The target is a VWFA domain-containing protein, possibly just one domain of it: MPNPNRRHITVILDRSGSMDRIKDDAEGGLKAFLAAQHGHPAETLISLYQFDHRYDVVYEYRPLTDLPDFTLLPAGKTALLDAIGTTLTRMQDHLEAMPDGERPSEIIVVILTDGHENASTRWRSRTAIRHLIEEQTRHGWTFHYLDATPDAFTNAAHLGIRPDTTLRFSTDRTAEALARLGRVTSHGEQGFTDDDRDATSH

The starting binder is a 116-residue nanobody (VHH): QVQLQESGGGLVQAGGSLRLSCVASGRTSGIPLNVWFRQAPGKERKFVAAISRRGTSYAESVKGRFTISRDNAKNTVHLQMNSLKPEDTAVYYCHSISRKEAAEYWGKGTQVTVSS

This is the structural model for those sequences.
Amino acid sequence: MPNPNRRHITVILDRSGSMDRIKDDAEGGLKAFLAAQHGHPAETLISLYQFDHRYDVVYEYRPLTDLPDFTLLPAGKTALLDAIGTTLTRMQDHLEAMPDGERPSEIIVVILTDGHENASTRWRSRTAIRHLIEEQTRHGWTFHYLDATPDAFTNAAHLGIRPDTTLRFSTDRTAEALARLGRVTSHGEQGFTDDDRDATSH
Amino acid sequence: QVQLQESGGGLVQAGGSLRLSCVASGRTSGIPLNVWFRQAPGKERKFVAAISRRGTSYAESVKGRFTISRDNAKNTVHLQMNSLKPEDTAVYYCHSISRKEAAEYWGKGTQVTVSS
């Protein structure tokens, strides 16, 4: 049986060149989002990945009390499908290797992006990624999709992510979007409300 | 290069049973996610059942009637369909996703027709 007092939050953070315009708010907002998780009673482990046309492991499975600082240095293109596919594969391999008593009972994946897919070379099928996400969702994983484009809800639907865990945000509301995500994830809420959606976009 | 071949479709009366098979030819690394989808005439392709290392999942409309299983030695996925209803009439497609190869494959489909 998975450990009911342990949860894992994975962040897939876009660092493509267009993120430069929100870099400080994304850095600060994400750090505040992680700090908000101290309000949750379960032991929280954090993994952070950054992507552009490349994929970097910033850290994996770190206790919330021992997170390194990080810097967002935007450049490059947006290989979103590769980032998702690689992350889900790494996560699945790690979880399958864990003893049952060490496995988290709650698994949350956060995707933060402000661009459209344009650079994936390994995972070329959006449909394959959608079916992977849908499979993990059927097994109880939660995917939060935060997207700064007008197409946020369409992009989420193409990835198989539910509208109630999708948030579109205006670039000047980046910190507000991450604060709303902090509330939803630290308080065990099922998803974003209409008030959340009104507060993060124009 | 992996190819998927479905078999076992056909015509059956309501209340009857069919067993679909999906054989994968070619080498794969690891155990993939296997999914059955179905598509009724004029409708979108819909999820039916899935099997992976983590276990199985089913669409609500087929729970308790359909069972997905995998024979890893034969690279074959089965869908046992019991208590068939006319609403189950569709082309059934086998789908496979390999995380290690970042690849997906589709079969050509097999027709299932359930008569009243």

The site is mostly helical, covering parts of target T89 to E96 and T127 to H139, with loop residues such as R122, W123 and S125 alongside. The nanobody meets it with all three CDRs and some framework. Residues are numbered sequentially along each chain, not by an antibody scheme. All structures and effects on binding here come from prediction, not laboratory measurement.

Each candidate makes one substitution in the best design so far and is compared with it.

## Candidate 1: E101M

Is any binding penalty predicted from E101M?

Result: None, and no bonus either. In CDR3, glutamate and methionine alike only graze target R122, so the charge appears to contribute little. Elsewhere, binder H95 loses its hydrogen bond to target H131, and binder E104 no longer rests against target S125, at no evident cost. The starting design stays.

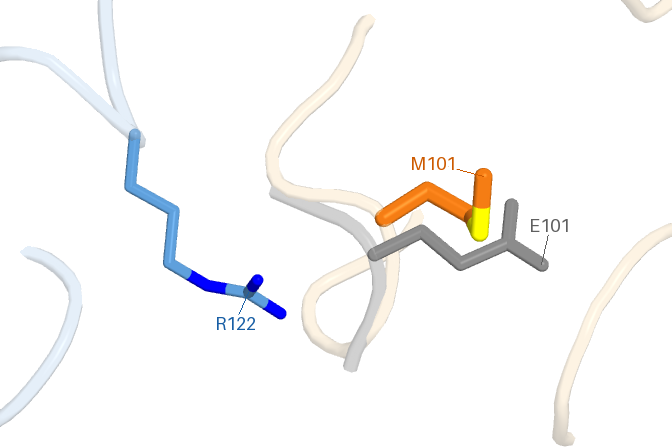
E101M near target R122, with the old side chain in gray, the new one in orange and target residues in blue. The close-ups each come from a single predicted structure, whose polar contacts are dashed; the text counts only contacts that most of the models share.

## Candidate 2: E104M

Is E104M predicted to be good or bad for binding?

Result: Very bad. The CDR3 glutamate hydrogen-bonds to target S125 and lies against S125 and A128. With methionine, the binder cannot be placed reliably, so there are no new contacts to read. Losing a polar group beside the serine may matter, but that is only an inference. E104 is retained.

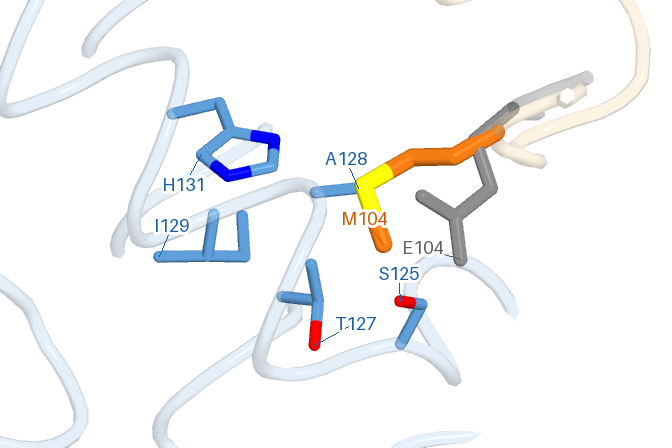
E104M laid onto the earlier design's pose, with target S125, T127, A128, I129 and H131.

## Candidate 3: R54Y

Is R54Y likely to be harmful to binding?

Result: No, it is predicted to be beneficial. The CDR2 arginine touches only target Q92. Tyrosine keeps that contact, extends to Q136, H139 and W141, and adds a backbone hydrogen bond with H139. A less polar side chain probably suits this patch of rings and amides better than a charged one. R54Y is carried forward.

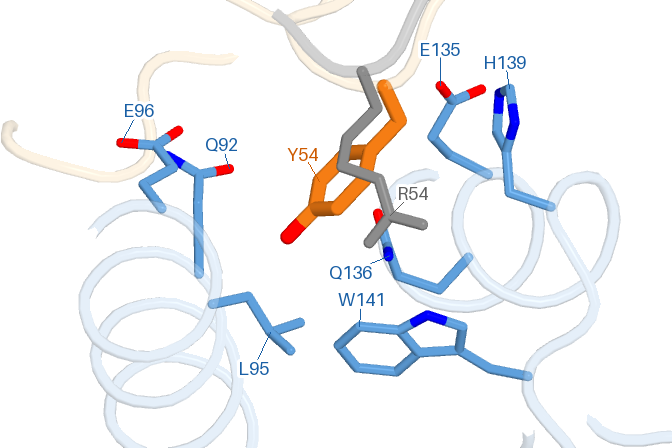
R54Y among target Q92, L95, E96, E135, Q136, H139 and W141.

## Candidate 4: R53Y

Does R53Y favour or disfavour binding in the model?

Result: It favours binding. This CDR2 arginine forms a salt bridge with target E96. Tyrosine gives that up but stays against E96, touches Q92 and hydrogen-bonds to target R103. Neighbouring binder Y54 also reaches target L95. An exposed salt bridge competes with water, so broader packing may be worth more. R53Y joins R54Y in the best design so far.

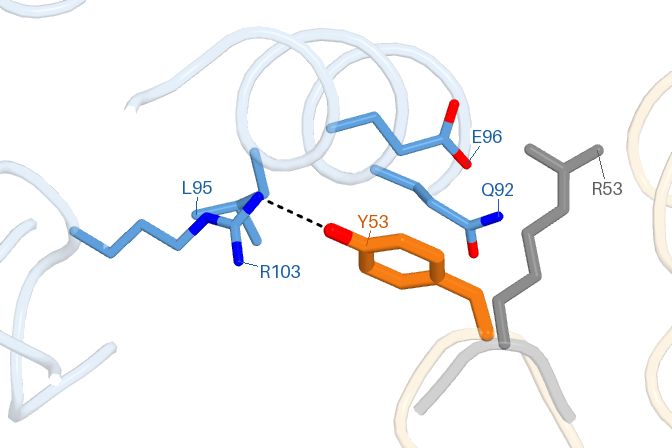
R53Y with target Q92, L95, E96 and R103.

## Candidate 5: A102T

Does the model show any binding penalty from A102T?

Result: Yes, a large one. The CDR3 alanine nestles against target R122 and W123, whereas the threonine version yields no trustworthy complex. Threonine is larger and branches close to the backbone, so it may crowd a snug spot or disturb the loop. Alanine stays.

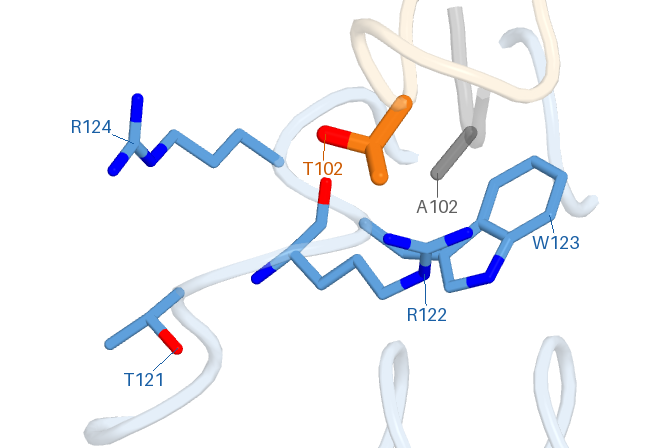
A102T superimposed on the earlier design's pose, beside target T121, R122, W123 and R124.

## Candidate 6: R99V

Good or bad for predicted binding: R99V?

Result: Neither. In the best design so far, this CDR3 arginine lies against target T89, Q92 and W123 and hydrogen-bonds to Q92. Valine touches only T89, with which it also makes a backbone hydrogen bond. The arginine's charge and reach therefore seem dispensable, but with nothing gained, R99 remains.

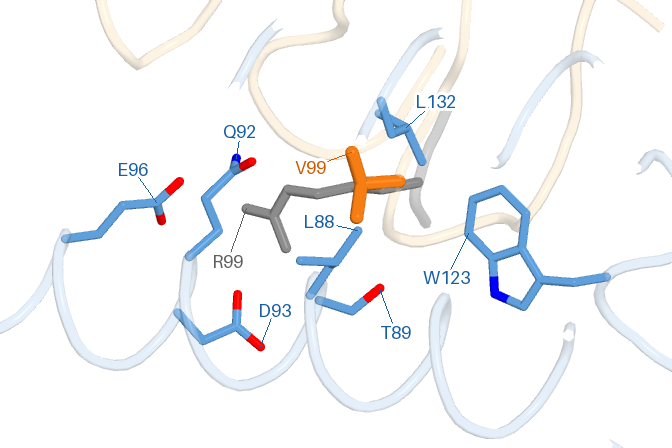
R99V with target L88, T89, Q92, D93, E96, W123 and L132.

## Candidate 7: R99K

Is R99K likely to harm binding?

Result: Yes, it is predicted to be very harmful. Lysine keeps target T89 and trades Q92 and W123 for a salt bridge with D93 and a backbone hydrogen bond with R122. Binder E104 gains contacts with target T127 and H131.

However, binder L33 leaves target L132, binder F37 leaves target H131, and binder S52 loses its hydrogen bond to target E135. Since valine is tolerated here, these distant losses are a likelier cause than the missing arginine contacts. Preserving charge does not guarantee preserving the fit, and the substitution is dropped.

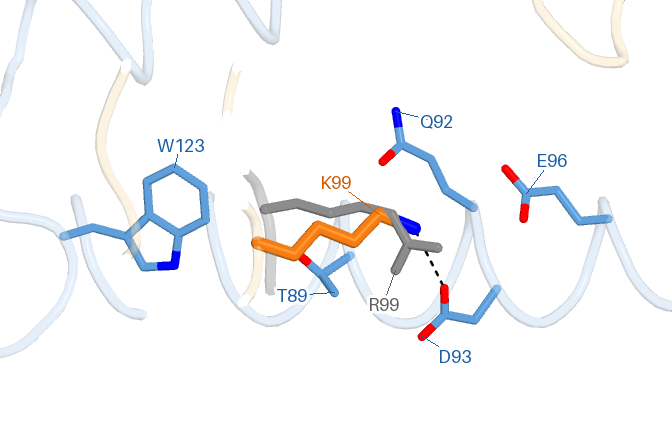
R99K with target T89, Q92, D93, E96 and W123.

## Candidate 8: Y53N

Is Y53N expected to favour or disfavour binding?

Result: It strongly disfavours it. Tyrosine spans target Q92, E96 and R103, while asparagine makes no lasting contact and is probably too short. Binder L33 again loses target L132, and the hydrogen bonds from binder S52 to target E135 and binder Y54 to target H139 disappear. A new backbone hydrogen bond between binder R99 and target R122 does not compensate. Y53 is kept.

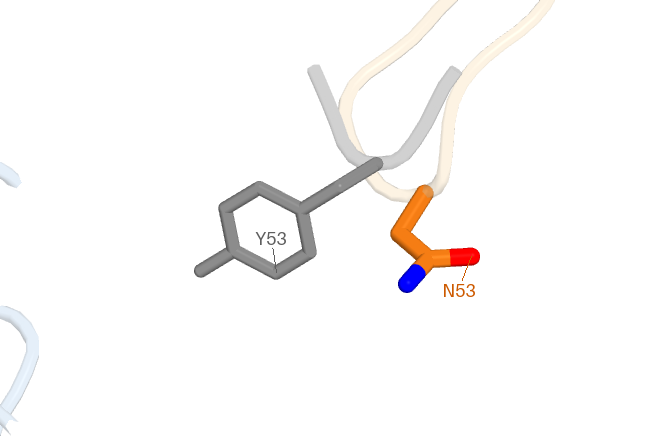
Y53N with the old binder laid onto the new pose, and no target residue near enough to draw.

## Candidate 9: E101I

Does E101I carry any predicted binding penalty?

Result: Yes, a heavy one. Isoleucine only brushes target R122, just as glutamate does, so the contacts do not explain it. Methionine was tolerated in the starting design, which argues against lost charge as the cause. Isoleucine's branching might instead strain CDR3. E101 stays.

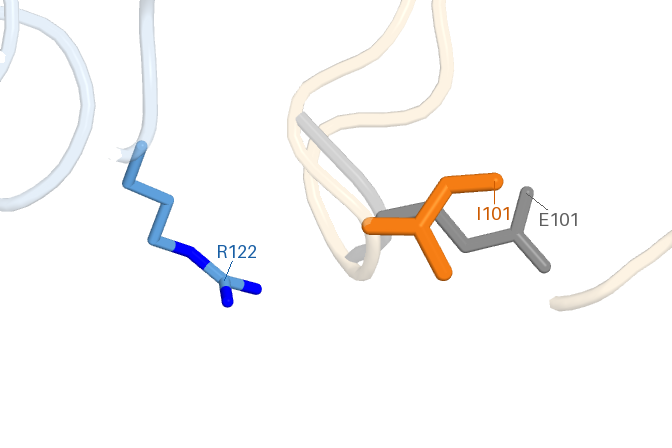
E101I near target R122.

## Candidate 10: S57R

Is S57R good or bad for modelled binding?

Result: Very bad. The CDR2 serine hydrogen-bonds to target E135 and R138 and sits against R138. Arginine loses E135, bonds to the backbone of R138 and lies along R138 and H139. Binder S52, Y53 and E104 gain contacts with target H139, L95 and H131, respectively.

Yet the same contacts vanish as with R99K: binder L33, F37 and S52 with target L132, H131 and E135. A long, positive side chain beside target R138 may push the binder out of register. Serine is retained.

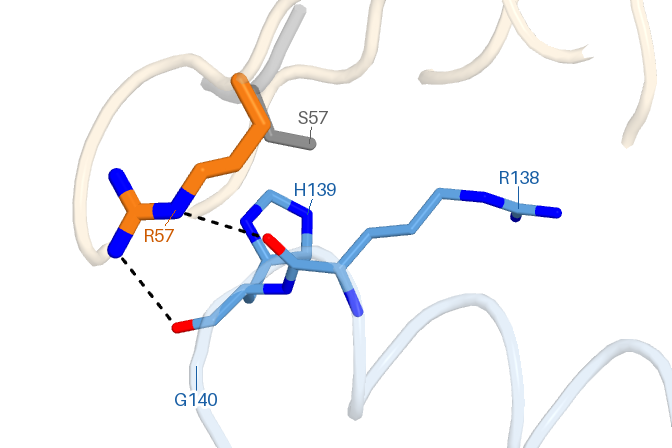
S57R with the old binder laid onto the new pose, beside target R138, H139 and G140.

## Candidate 11: Y53W

Is Y53W likely to hurt binding?

Result: No, it is predicted to be neutral. Tryptophan keeps target Q92 and E96, adds L95 and W141, and hydrogen-bonds to Q92 instead of R103. Binder Y54 loses its backbone hydrogen bond with target H139, so gains and losses may cancel. Either large ring appears to serve here, and tyrosine stays.

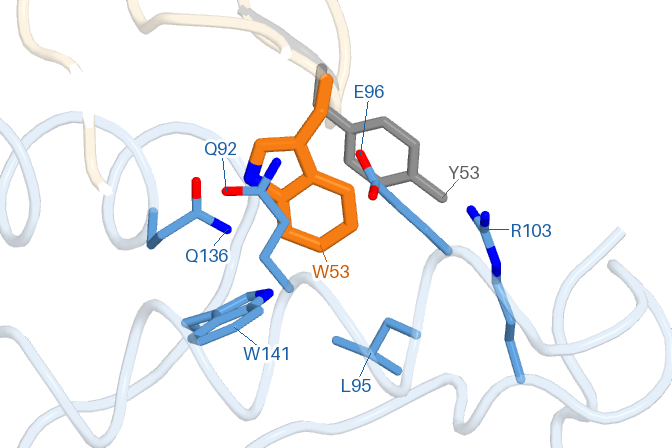
Y53W among target Q92, L95, E96, R103, Q136 and W141.

## Candidate 12: E104Y

Does the prediction have E104Y favouring or disfavouring binding?

Result: It does neither. Glutamate hydrogen-bonds to target S125 and touches A128. Tyrosine lacks that bond but covers W123, S125 and A128, while binder R99 gains a backbone hydrogen bond with target T89. So neither the charge nor the S125 bond is essential. The ring's packing may compensate in a way methionine could not, although methionine was tried in an earlier design. E104 remains.

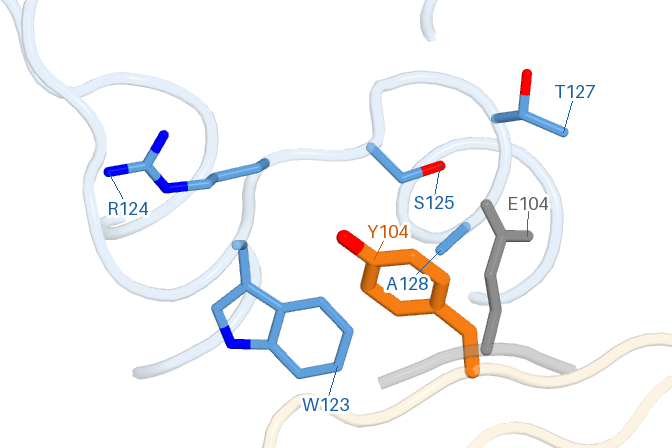
E104Y with target W123, R124, S125, T127 and A128.

## Candidate 13: Y54W

Is any binding penalty expected from Y54W?

Result: None, nor any bonus. Tryptophan reproduces tyrosine's contacts with target Q92, L95, Q136, H139 and W141, including the backbone hydrogen bond, and adds hydrogen bonds to Q92 and Q136. These may bring little because the glutamines could otherwise bond to water. Y54 is kept.

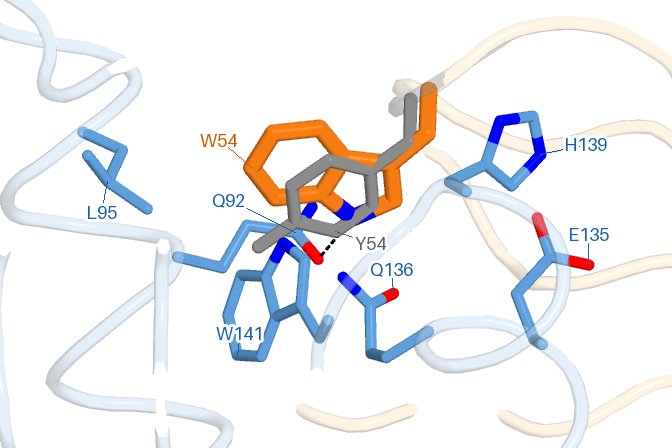
Y54W among target Q92, L95, E135, Q136, H139 and W141.

## Candidate 14: P32I

Good or bad for computed binding: P32I?

Result: Good. The CDR1 proline has no consistent contact, whereas isoleucine settles against target L132, and binder L33 extends to target H131. Binder R99 exchanges target Q92 for a backbone hydrogen bond with R122, and binder E104 shifts from target A128 to T127. Burying more of a hydrophobic leucine is a plausible source of the gain, though removing proline may also free the loop. P32I is carried forward.

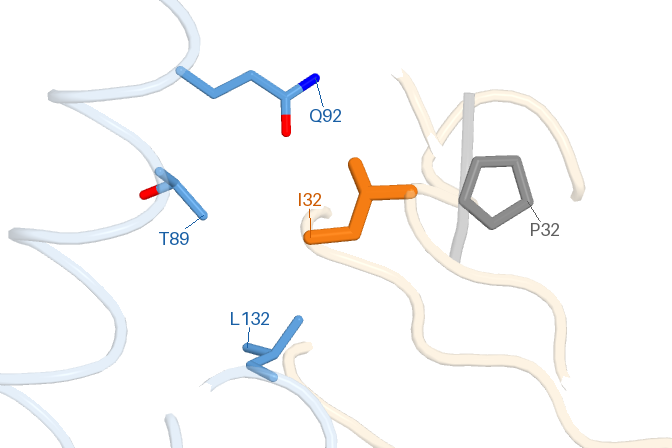
P32I with target T89, Q92 and L132.

## Candidate 15: Y54I

Is Y54I likely to be harmful to binding?

Result: No, the predicted effect is neutral. Isoleucine holds target Q136, H139 and W141 but gives up Q92, L95 and the backbone hydrogen bond. Binder Y53 picks up target L95, and binder S57 gains a hydrogen bond to target E135, while binder S52 no longer presses against that glutamate. Position 54 thus seems to need hydrophobic bulk, not necessarily a ring. Tyrosine stays.

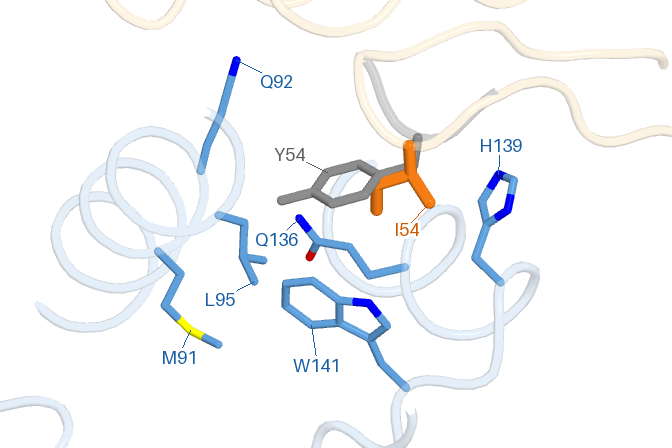
Y54I with target M91, Q92, L95, Q136, H139 and W141.

## What this target wants

The best design overall carries P32I + R53Y + R54Y: QVQLQESGGGLVQAGGSLRLSCVASGRTSGIILNVWFRQAPGKERKFVAAISYYGTSYAESVKGRFTISRDNAKNTVHLQMNSLKPEDTAVYYCHSISRKEAAEYWGKGTQVTVSS

Its interface is modelled with confidence, and it is predicted to bind far better than the start.

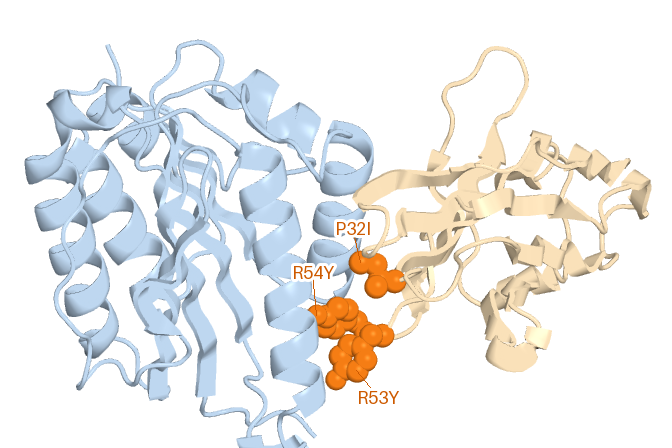
The final complex, with the target in pale blue, the binder in pale orange and the side chains that differ from the start as orange spheres.

The predictions favour hydrophobic cover over target H131 and L132, supplied by binder I32, L33, F37, H95, I97 and W106, though only position 32 among these was varied. In CDR2, they favour a large aromatic at 53, facing target Q92 and E96, and a bulky hydrophobic residue at 54, against target Q136, H139 and W141. Small polar serines at binder 52 and 57 suit target E135 and R138.

In CDR3, the predictions favour alanine at 102, against target R122 and W123. They accept arginine or valine at 99, glutamate or methionine at 101, and glutamate or tyrosine at 104.

They argue against a short side chain at 53, arginine at 57, lysine at 99, isoleucine at 101, threonine at 102 and methionine at 104. New salt bridges or hydrogen bonds are no assurance of better predicted binding, especially when the binder's hold on target H131, L132 and E135 loosens.